# Shaping a nanobody against holo-[acyl-carrier-protein] synthase

The target was holo-[acyl-carrier-protein] synthase from Lachnospiraceae, possibly a single domain of it, with the sequence: MILGIGIDTIEIARVLRACERSSHFVERTYTPEEIAQFEGHKVRKASDFAAKEAVAKAFRTGFYQCEPREIEVLRGELEEPYVRLYGKAKKIAKRLGITQIHISITNTKDEVTAFVVATDEKEAALQPLYDE

The starting binder was a 122-residue nanobody (VHH): QVQLVESGGGSVQAGGSLRLSCAASGSISDFIIVGWYRQAPGKQRELVAAITLFLAPEYADFVKGRFTISRDNAKNTVYLQMNSLKPEDTAVYYCKASYDWNPLSESDEDYWGQGTQVTVSS

A model of the two together, with the target as the first chain:
């Protein structure tokens, strides 16, 4: 069953500038693993942020009740995006009965769009959403 | 180090309008949140409105559409347009810049302005 949906579009240059200007923005927004995956893929700074926003919208919380770094966006072996949840974001997902987050990300030269569908399905996940 | 200077406070009659400004000595885009808070005598400081670089503004419930927060990045300034003012809006209004994503958290790294008085008479 679909339990939530979220979409976010963001200008790539604005996120890249925020990352360049403030180590606090980077440290408060991204996990060490996400930062490691930015190597050679600078657009991921913006696409991961858009994905975090789309997830927060699917929770109907925004970043007010959880932090962006608690919504980790990674790439698998085929470069497919997937989400892991920690801390307060994990607690929200459990409360809502969410067990999977399906994500699609696209960009133009200037903007990134992330789309998220949150579900209660268990058998389709190649990457677990959170640790039990 | 960033300094914040509020202006635009003053006295108005109920139903009137004021526009508060918060000018920063550095780039406000270095912060995750810039927000307006208020404190009436004998009361605790409370959130009025907050804005980030990328997200829609957030407002306290008591605002009820009367106030609008906005930013002008070229001027390093954040504004609070206050319409339909009521006597209960009387307070000192403070600007805060923060590296925290939660406008209700407090940190030693937060920067506060000195405040501007808003007085709304019946």
């Amino acid at each position: 069953m679909i339990l939530g949906i979220g979409i976010d579009t963001i200008e790539i240059a604005r996120v890249l500038r925020a990352c360049e200007r403030s180590s606090h923005f980077v440290e408060r927004t991204y996990t060490p693993e996400e930062i490691a995956q930015f190597e050679g893929h600078k657009v991921r700074k913006a696409s991961d942020f858009a994905a975090k926003e789309a997830v927060a919208k699917a929770f109907r919380t925004g970043f007010y009740q959880c932090e962006p770094r608690e919504i980790e966006v990674l790439r698998g072996e085929l470069e497919e995006p997937y989400v892991r949840l920690y801390g307060k974001a994990k607690k929200i997902a459990k409360r809502l009965g969410i067990t999977q987050i399906h994500i699609s990300i696209t960009n133009t030269k200037d903007e990134v769009t992330a789309f998220v569908v949150a579900t209660d399905e268990k058998e389709a996940a190649l990457q677990p959403l959170y640790d039990e | 180090q960033v300094q914040l200077v509020e202006s635009g406070g003053g006295s108005v009659q109920a139903g009137g309008s004021l526009r508060l400004s918060c000018a920063a000595s550095g780039s406000i885009s270095d912060f995750i949140i810039v927000g307006w808070y208020r404190q009436a005598p004998g009361k605790q400081r409370e959130l009025v409105a907050a804005i980030t670089l990328f997200l829609a503004p957030e407002y306290a419930d008591f605002v009820k559409g009367r106030f609008t927060i906005s930013r002008d990045n070229a001027k390093n300034t954040v504004y609070l347009q206050m319409n339909s003012l009521k006597p209960e809006d009387t307070a000192v209004y403070y600007c805060k810049a923060s590296y925290d994503w939660n406008p209700l958290s407090e940190s030693d790294e937060d920067y506060w302005g000195q405040g501007t008085q808003v007085t709304v008479s019946s």

Residues are numbered sequentially along each chain, not by an antibody scheme. The site on the target combined a largely helical, hydrophobic surface (I10, V15, F25, F49 and P68), the charged residues R28 and E53, and a loop running from F63 to E67.

At the start, binder I32 in CDR1 lay against target F25 and R28, while binder F54 in CDR2 and W101 in CDR3 both reached target F25 and F49. Each trial was made from, and compared with, the best design so far, called the working design. All structures and effects on binding described here were predicted by a model, not measured in a laboratory.

## CDR3 and the helical surface

Trial 1, S29->D/Y99->D/D100->T/P103->E, ranked far lower than the starting design. In CDR3, Y99 had rested on target H24, D100 had formed a salt bridge with target R28, and P103 had lain against target Y64. S29 in CDR1 had only grazed target R21. The variant could not be placed reliably. Exchanging two packing rings for carboxylates while removing a salt bridge was plausibly costly, but no one substitution could be blamed.

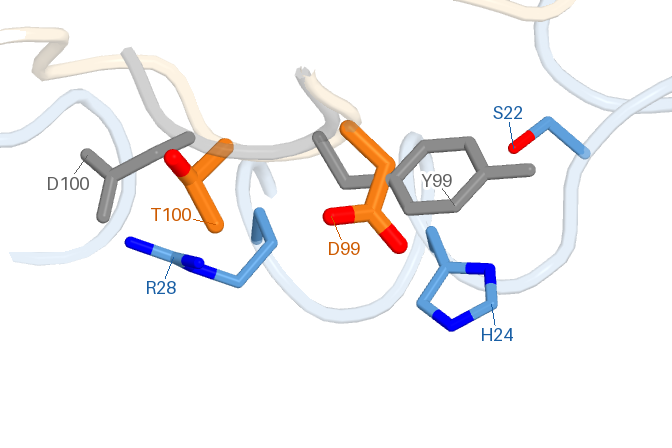
Y99->D/D100->T is overlaid on the earlier pose near target S22, H24 and R28, with old side chains gray, new ones orange and target residues blue. These views use one predicted model apiece and draw its polar contacts as dashes; the text goes by what most predictions agree on, which may be fewer bonds.

In trial 2, S29->K/N102->D was computed to be unfavorable. Binder S29 and N102 had merely brushed target R21 and Y64, respectively, so their contacts did little to explain why the variant lacked a dependable pose. Repulsion between the new lysine and target R21 was one possibility.

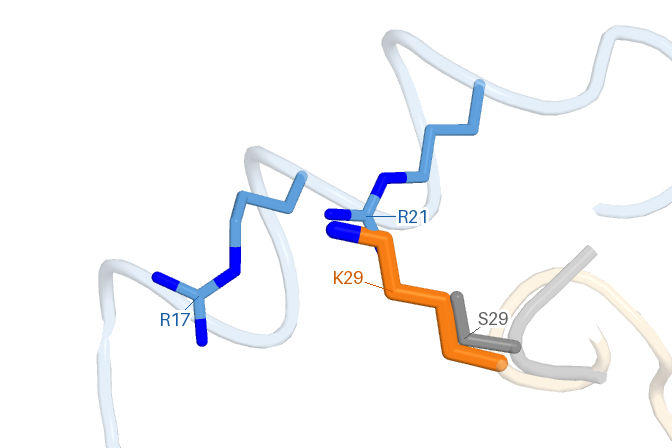
S29->K is overlaid on the earlier pose beside target R17 and R21.

Trial 3 introduced W101->F, which was expected to enhance affinity. The tryptophan had packed against target F25, R28, F49, F63 and P68 and formed a hydrogen bond to target T29. Phenylalanine kept all of these except the contacts with F49 and T29. The smaller ring may have fitted this mostly nonpolar pocket more comfortably, outweighing the lost bond. F101 entered the working design.

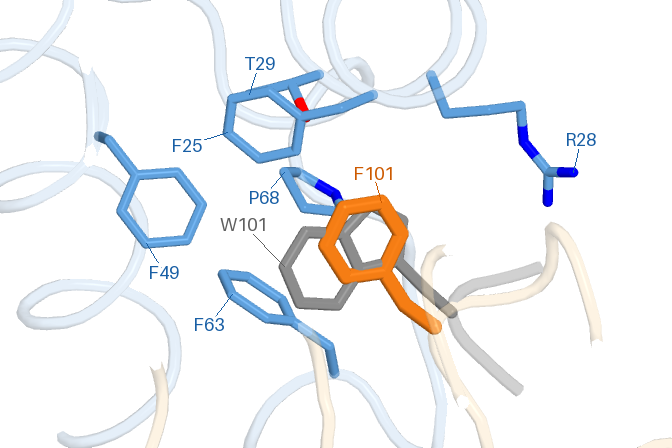
W101->F is shown among target F25, R28, T29, F49, F63 and P68.

Trial 4, S29->L/Y99->D/F101->H/P103->L, was computed to be strongly unfavorable. Binder S29 had been peripheral, but F101 had occupied the pocket, P103 had touched target Y64, and Y99 had combined packing on target H24 with a backbone hydrogen bond to target R28. No reliable pose emerged. The more polar side chains at 99 and 101 probably suited these surfaces poorly, although neither was tested alone.

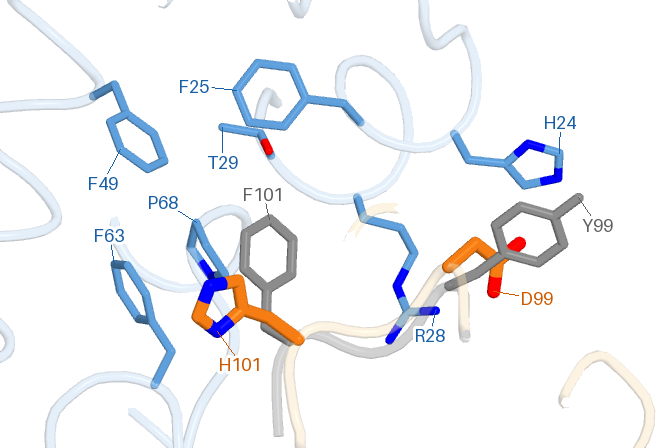
Y99->D/F101->H is overlaid on the earlier pose near target H24, F25, R28 and F49.

With Y99->H/N102->F, trial 5 ranked far lower. It replaced the tyrosine on target H24 and an asparagine that, in the working design, lay against target Y64 and hydrogen-bonded to its backbone. A phenylalanine side chain cannot make that bond, and histidine offers less packing surface than tyrosine. Either might have mattered, but the variant's placement was too uncertain to tell.

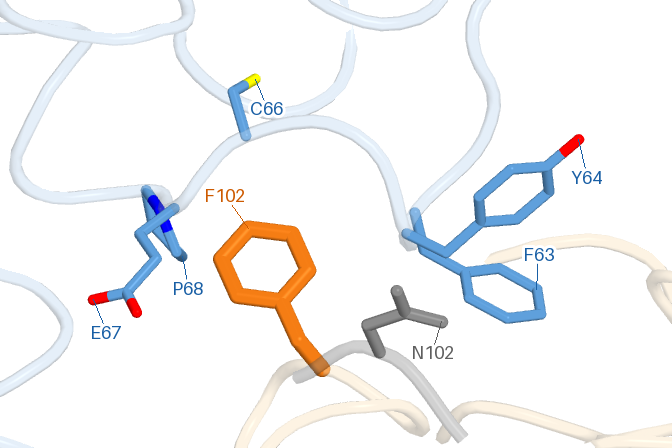
N102->F is shown with target F63, Y64, C66, E67 and P68.

## The surroundings of target R28

Trial 6, T52->I/E109->D, ranked about level with the working design and was not kept. Neither binder position, 52 in CDR2 or 109 in CDR3, held a steady contact with the target before or after, consistent with the neutral result.

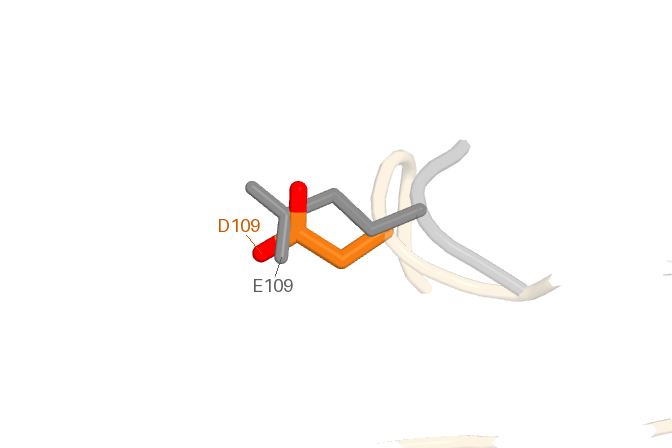
E109->D is shown with no target residue near enough to draw.

In trial 7, D100->S was computed to be roughly neutral. The aspartate had formed a salt bridge with target R28 but also sat near the like charge of target E67, whereas serine only skimmed R28. Losing an attraction and a repulsion together may have balanced out. The working design retained D100.

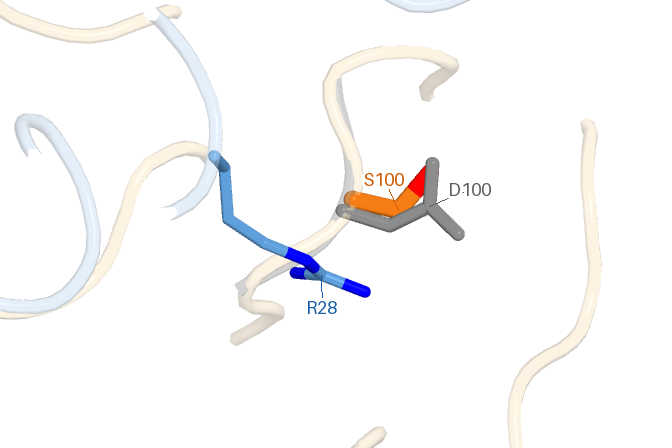
D100->S is shown beside target R28.

Trial 8 made the CDR1 substitution I32->L, which was expected to reduce affinity greatly. Isoleucine had nestled against target F25 and R28, and the leucine variant had no trustworthy pose. The two side chains are isomers, but isoleucine branches closer to the backbone. That shape may have been needed to fit the target or to support the binder's own loops.

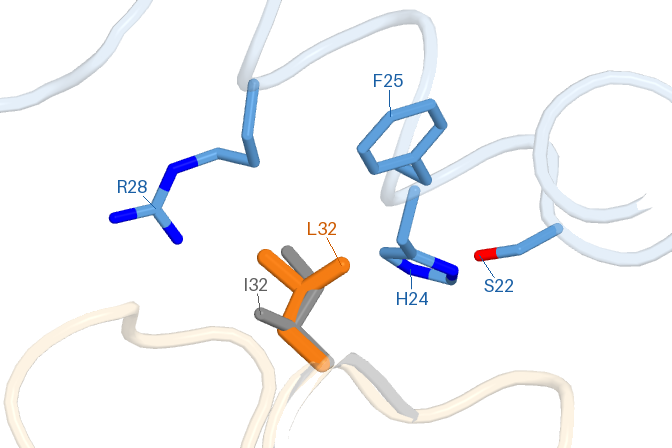
I32->L is overlaid on the earlier pose near target S22, H24, F25 and R28.

## The target's Y64 loop and the CDR2 face

Trial 9, L104->F, ranked lower and was discarded. The CDR3 leucine had leaned on target Y64, while phenylalanine found no steady partner. Binder F101 gained a contact with target F49, apparently too little to compensate. In this version of the loop, the larger, flatter side chain seemed unable to settle against the tyrosine.

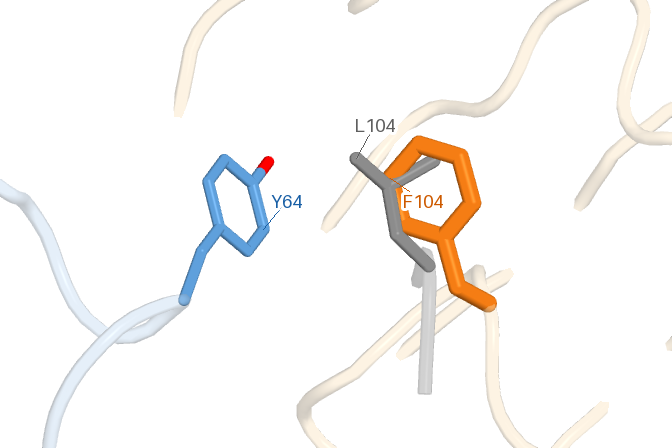
L104->F is shown beside target Y64.

In trial 10, L55->R/D100->S was computed to be favorable. Leucine in CDR2 had presented a nonpolar surface to the acidic target E53. Arginine instead formed salt bridges with target E53 and D8, despite the nearby positive charge of target K57. S100 made no steady contact, and binder E109 took over the salt bridge to target R28. Binder L53 and F101 gained packing on target A18 and F49, respectively, while binder F54 lost contact with target R14, V15 and A18.

Because D100->S alone had been neutral, the arginine was the likelier source of the gain. Both substitutions were carried forward.

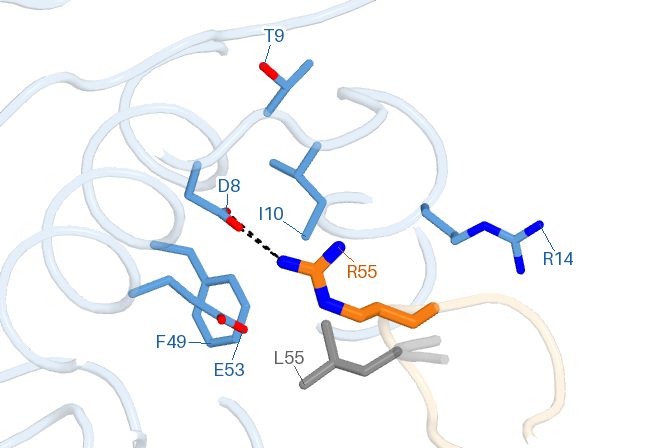
L55->R is shown with target D8, I10, R14, F49 and E53.

Trial 11, I33->T, ranked higher and became the working design. Neither side chain at this CDR1 position touched the target steadily, so the effect was presumably indirect. Binder F54 gained packing on target I10, R14 and V15. Meanwhile R55 lost its bridge to target D8, L53 its contact with target A18, and F101 its contact with target R28. The smaller threonine may have let CDR2 settle differently on the hydrophobic surface.

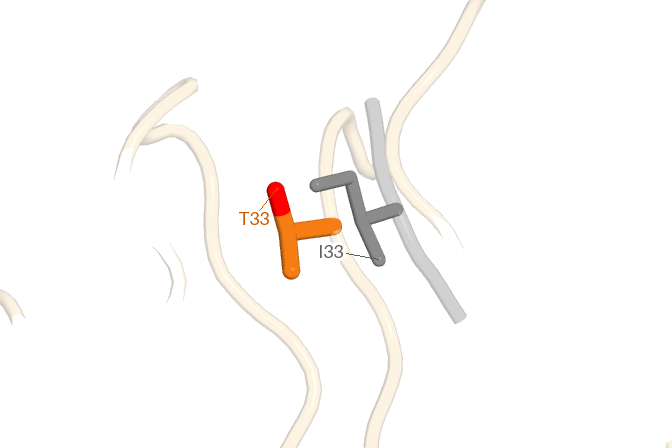
I33->T is shown with no target residue within drawing range.

Trial 12 combined A56->P/E58->K/P103->L/L104->F and was expected to enhance affinity. In CDR2, position 56 remained out of steady contact, while K58 lay against target Y64 where glutamate had made a hydrogen bond. In CDR3, L103 and F104 both preserved packing on that tyrosine, and L103 added a hydrogen bond between its backbone and the tyrosine's. Elsewhere, binder R55 reached target F63, S100 hydrogen-bonded to target E67 and F101 regained target R28, while binder D30 lost its contacts with target S22.

Unlike proline, leucine has a backbone NH to donate and allows more conformations. This might explain both the new bond and the accommodation of F104, which had been unfavorable alone. The credit could not be divided, and all four substitutions were kept.

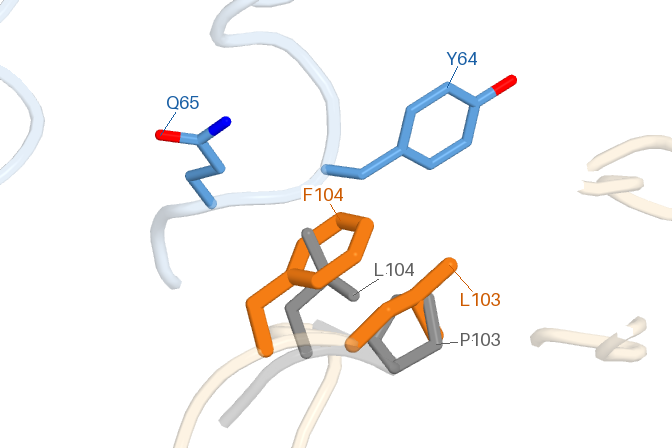
P103->L/L104->F is shown near target Y64 and Q65, with the old binder overlaid on the new pose.

## The aromatic pocket and its rim

In trial 13, F101->Y was computed to be unfavorable. Tyrosine added a hydrogen bond to target T29 and packing on target E67, but lost target F25 and F49. New hydrogen bonds from binder R55 and N102 to the target loop did not make up the difference. Both tryptophan and tyrosine had now bonded to target T29 yet ranked below phenylalanine, suggesting that the fit of the ring mattered more than that bond. F101 stayed.

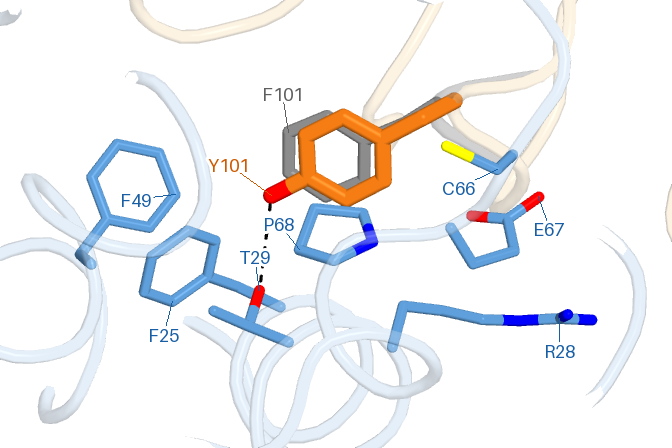
F101->Y is shown among target F25, R28, T29, F49, E67 and P68.

Trial 14, E109->D, was expected to leave affinity about unchanged and was not adopted. The binder's glutamate now paired with target R28, and aspartate preserved that salt bridge. The length of the acidic side chain appeared to matter little.

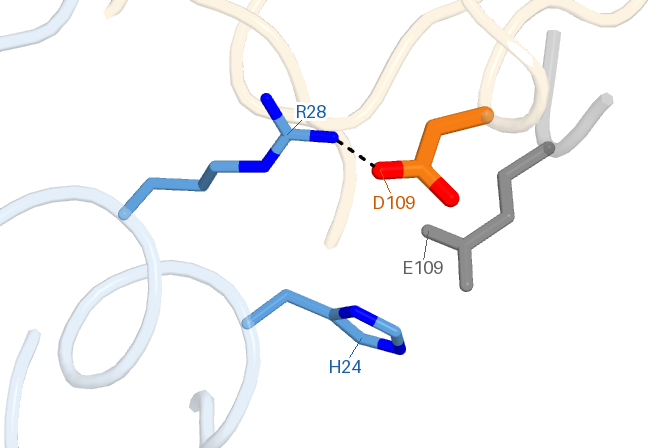
E109->D is shown beside target H24 and R28.

Trial 15, F54->H/Y99->K/F101->I/N102->F, ranked far lower. The binder took a different pose. H54 held none of the phenylalanine's broad hydrophobic contacts, and K99 only grazed target E53, where tyrosine had rested on target H24. I101 lay against target E53, A56, K57 and F63. F102 gave up the asparagine's bond to target Q65 and packed on a patch including target K52, P68 and I71. Removing several aromatic anchors together probably undid the original fit, and the new contacts did not compensate.

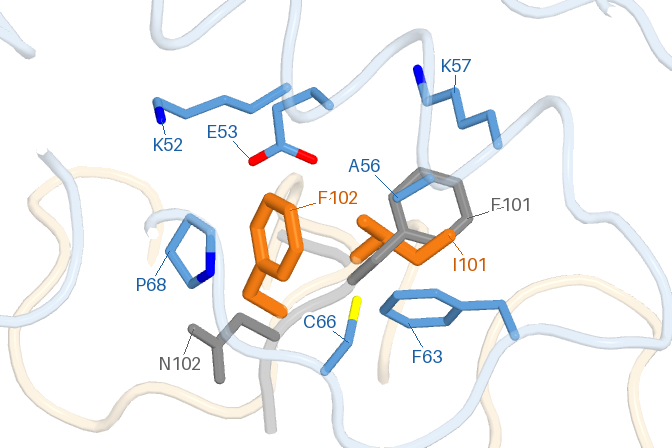
F101->I/N102->F is shown near target K52, E53, A56, K57, F63 and P68, with the old binder overlaid on the new pose.

## The interface as a whole

The best design was that of trial 12. It carried I33->T/L55->R/A56->P/E58->K/D100->S/W101->F/P103->L/L104->F, ranked far higher than the start and had a confidently predicted interface.

Its sequence was: QVQLVESGGGSVQAGGSLRLSCAASGSISDFITVGWYRQAPGKQRELVAAITLFRPPKYADFVKGRFTISRDNAKNTVYLQMNSLKPEDTAVYYCKASYSFNLFSESDEDYWGQGTQVTVSS

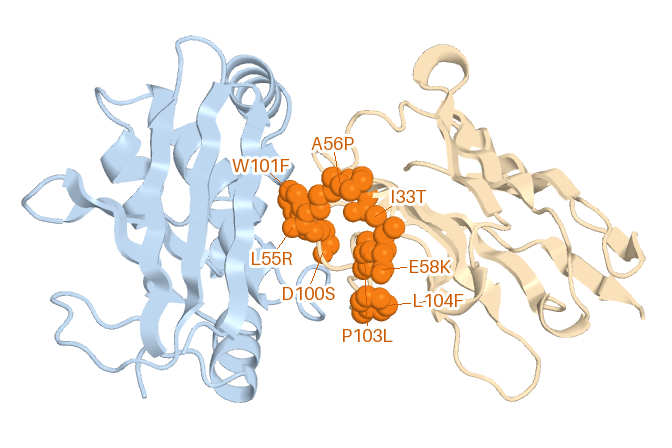
The final complex is shown with the target pale blue, the binder pale orange and the side chains that differ from the start as orange spheres.

The predictions favored a hydrophobic center, with binder F54 and F101 both on target F25 and F49, and the β-branched I32 against target R28. Around it they favored complementary charges: arginine at 55 facing target E53, and either acidic residue at 109 facing target R28. Serine sufficed at 100, near target E67. Binder K58, L103 and F104 were favored as a group around target Y64, in company with P56, while T33 appeared to help indirectly.

The clearest substitutions to avoid were leucine at 32, tryptophan or tyrosine at 101, and phenylalanine at 104 without its accompanying changes. Binder Y99 on target H24 and N102 on the target loop's backbone also seemed worth preserving: every variant that replaced either ranked lower, although neither was ever changed alone.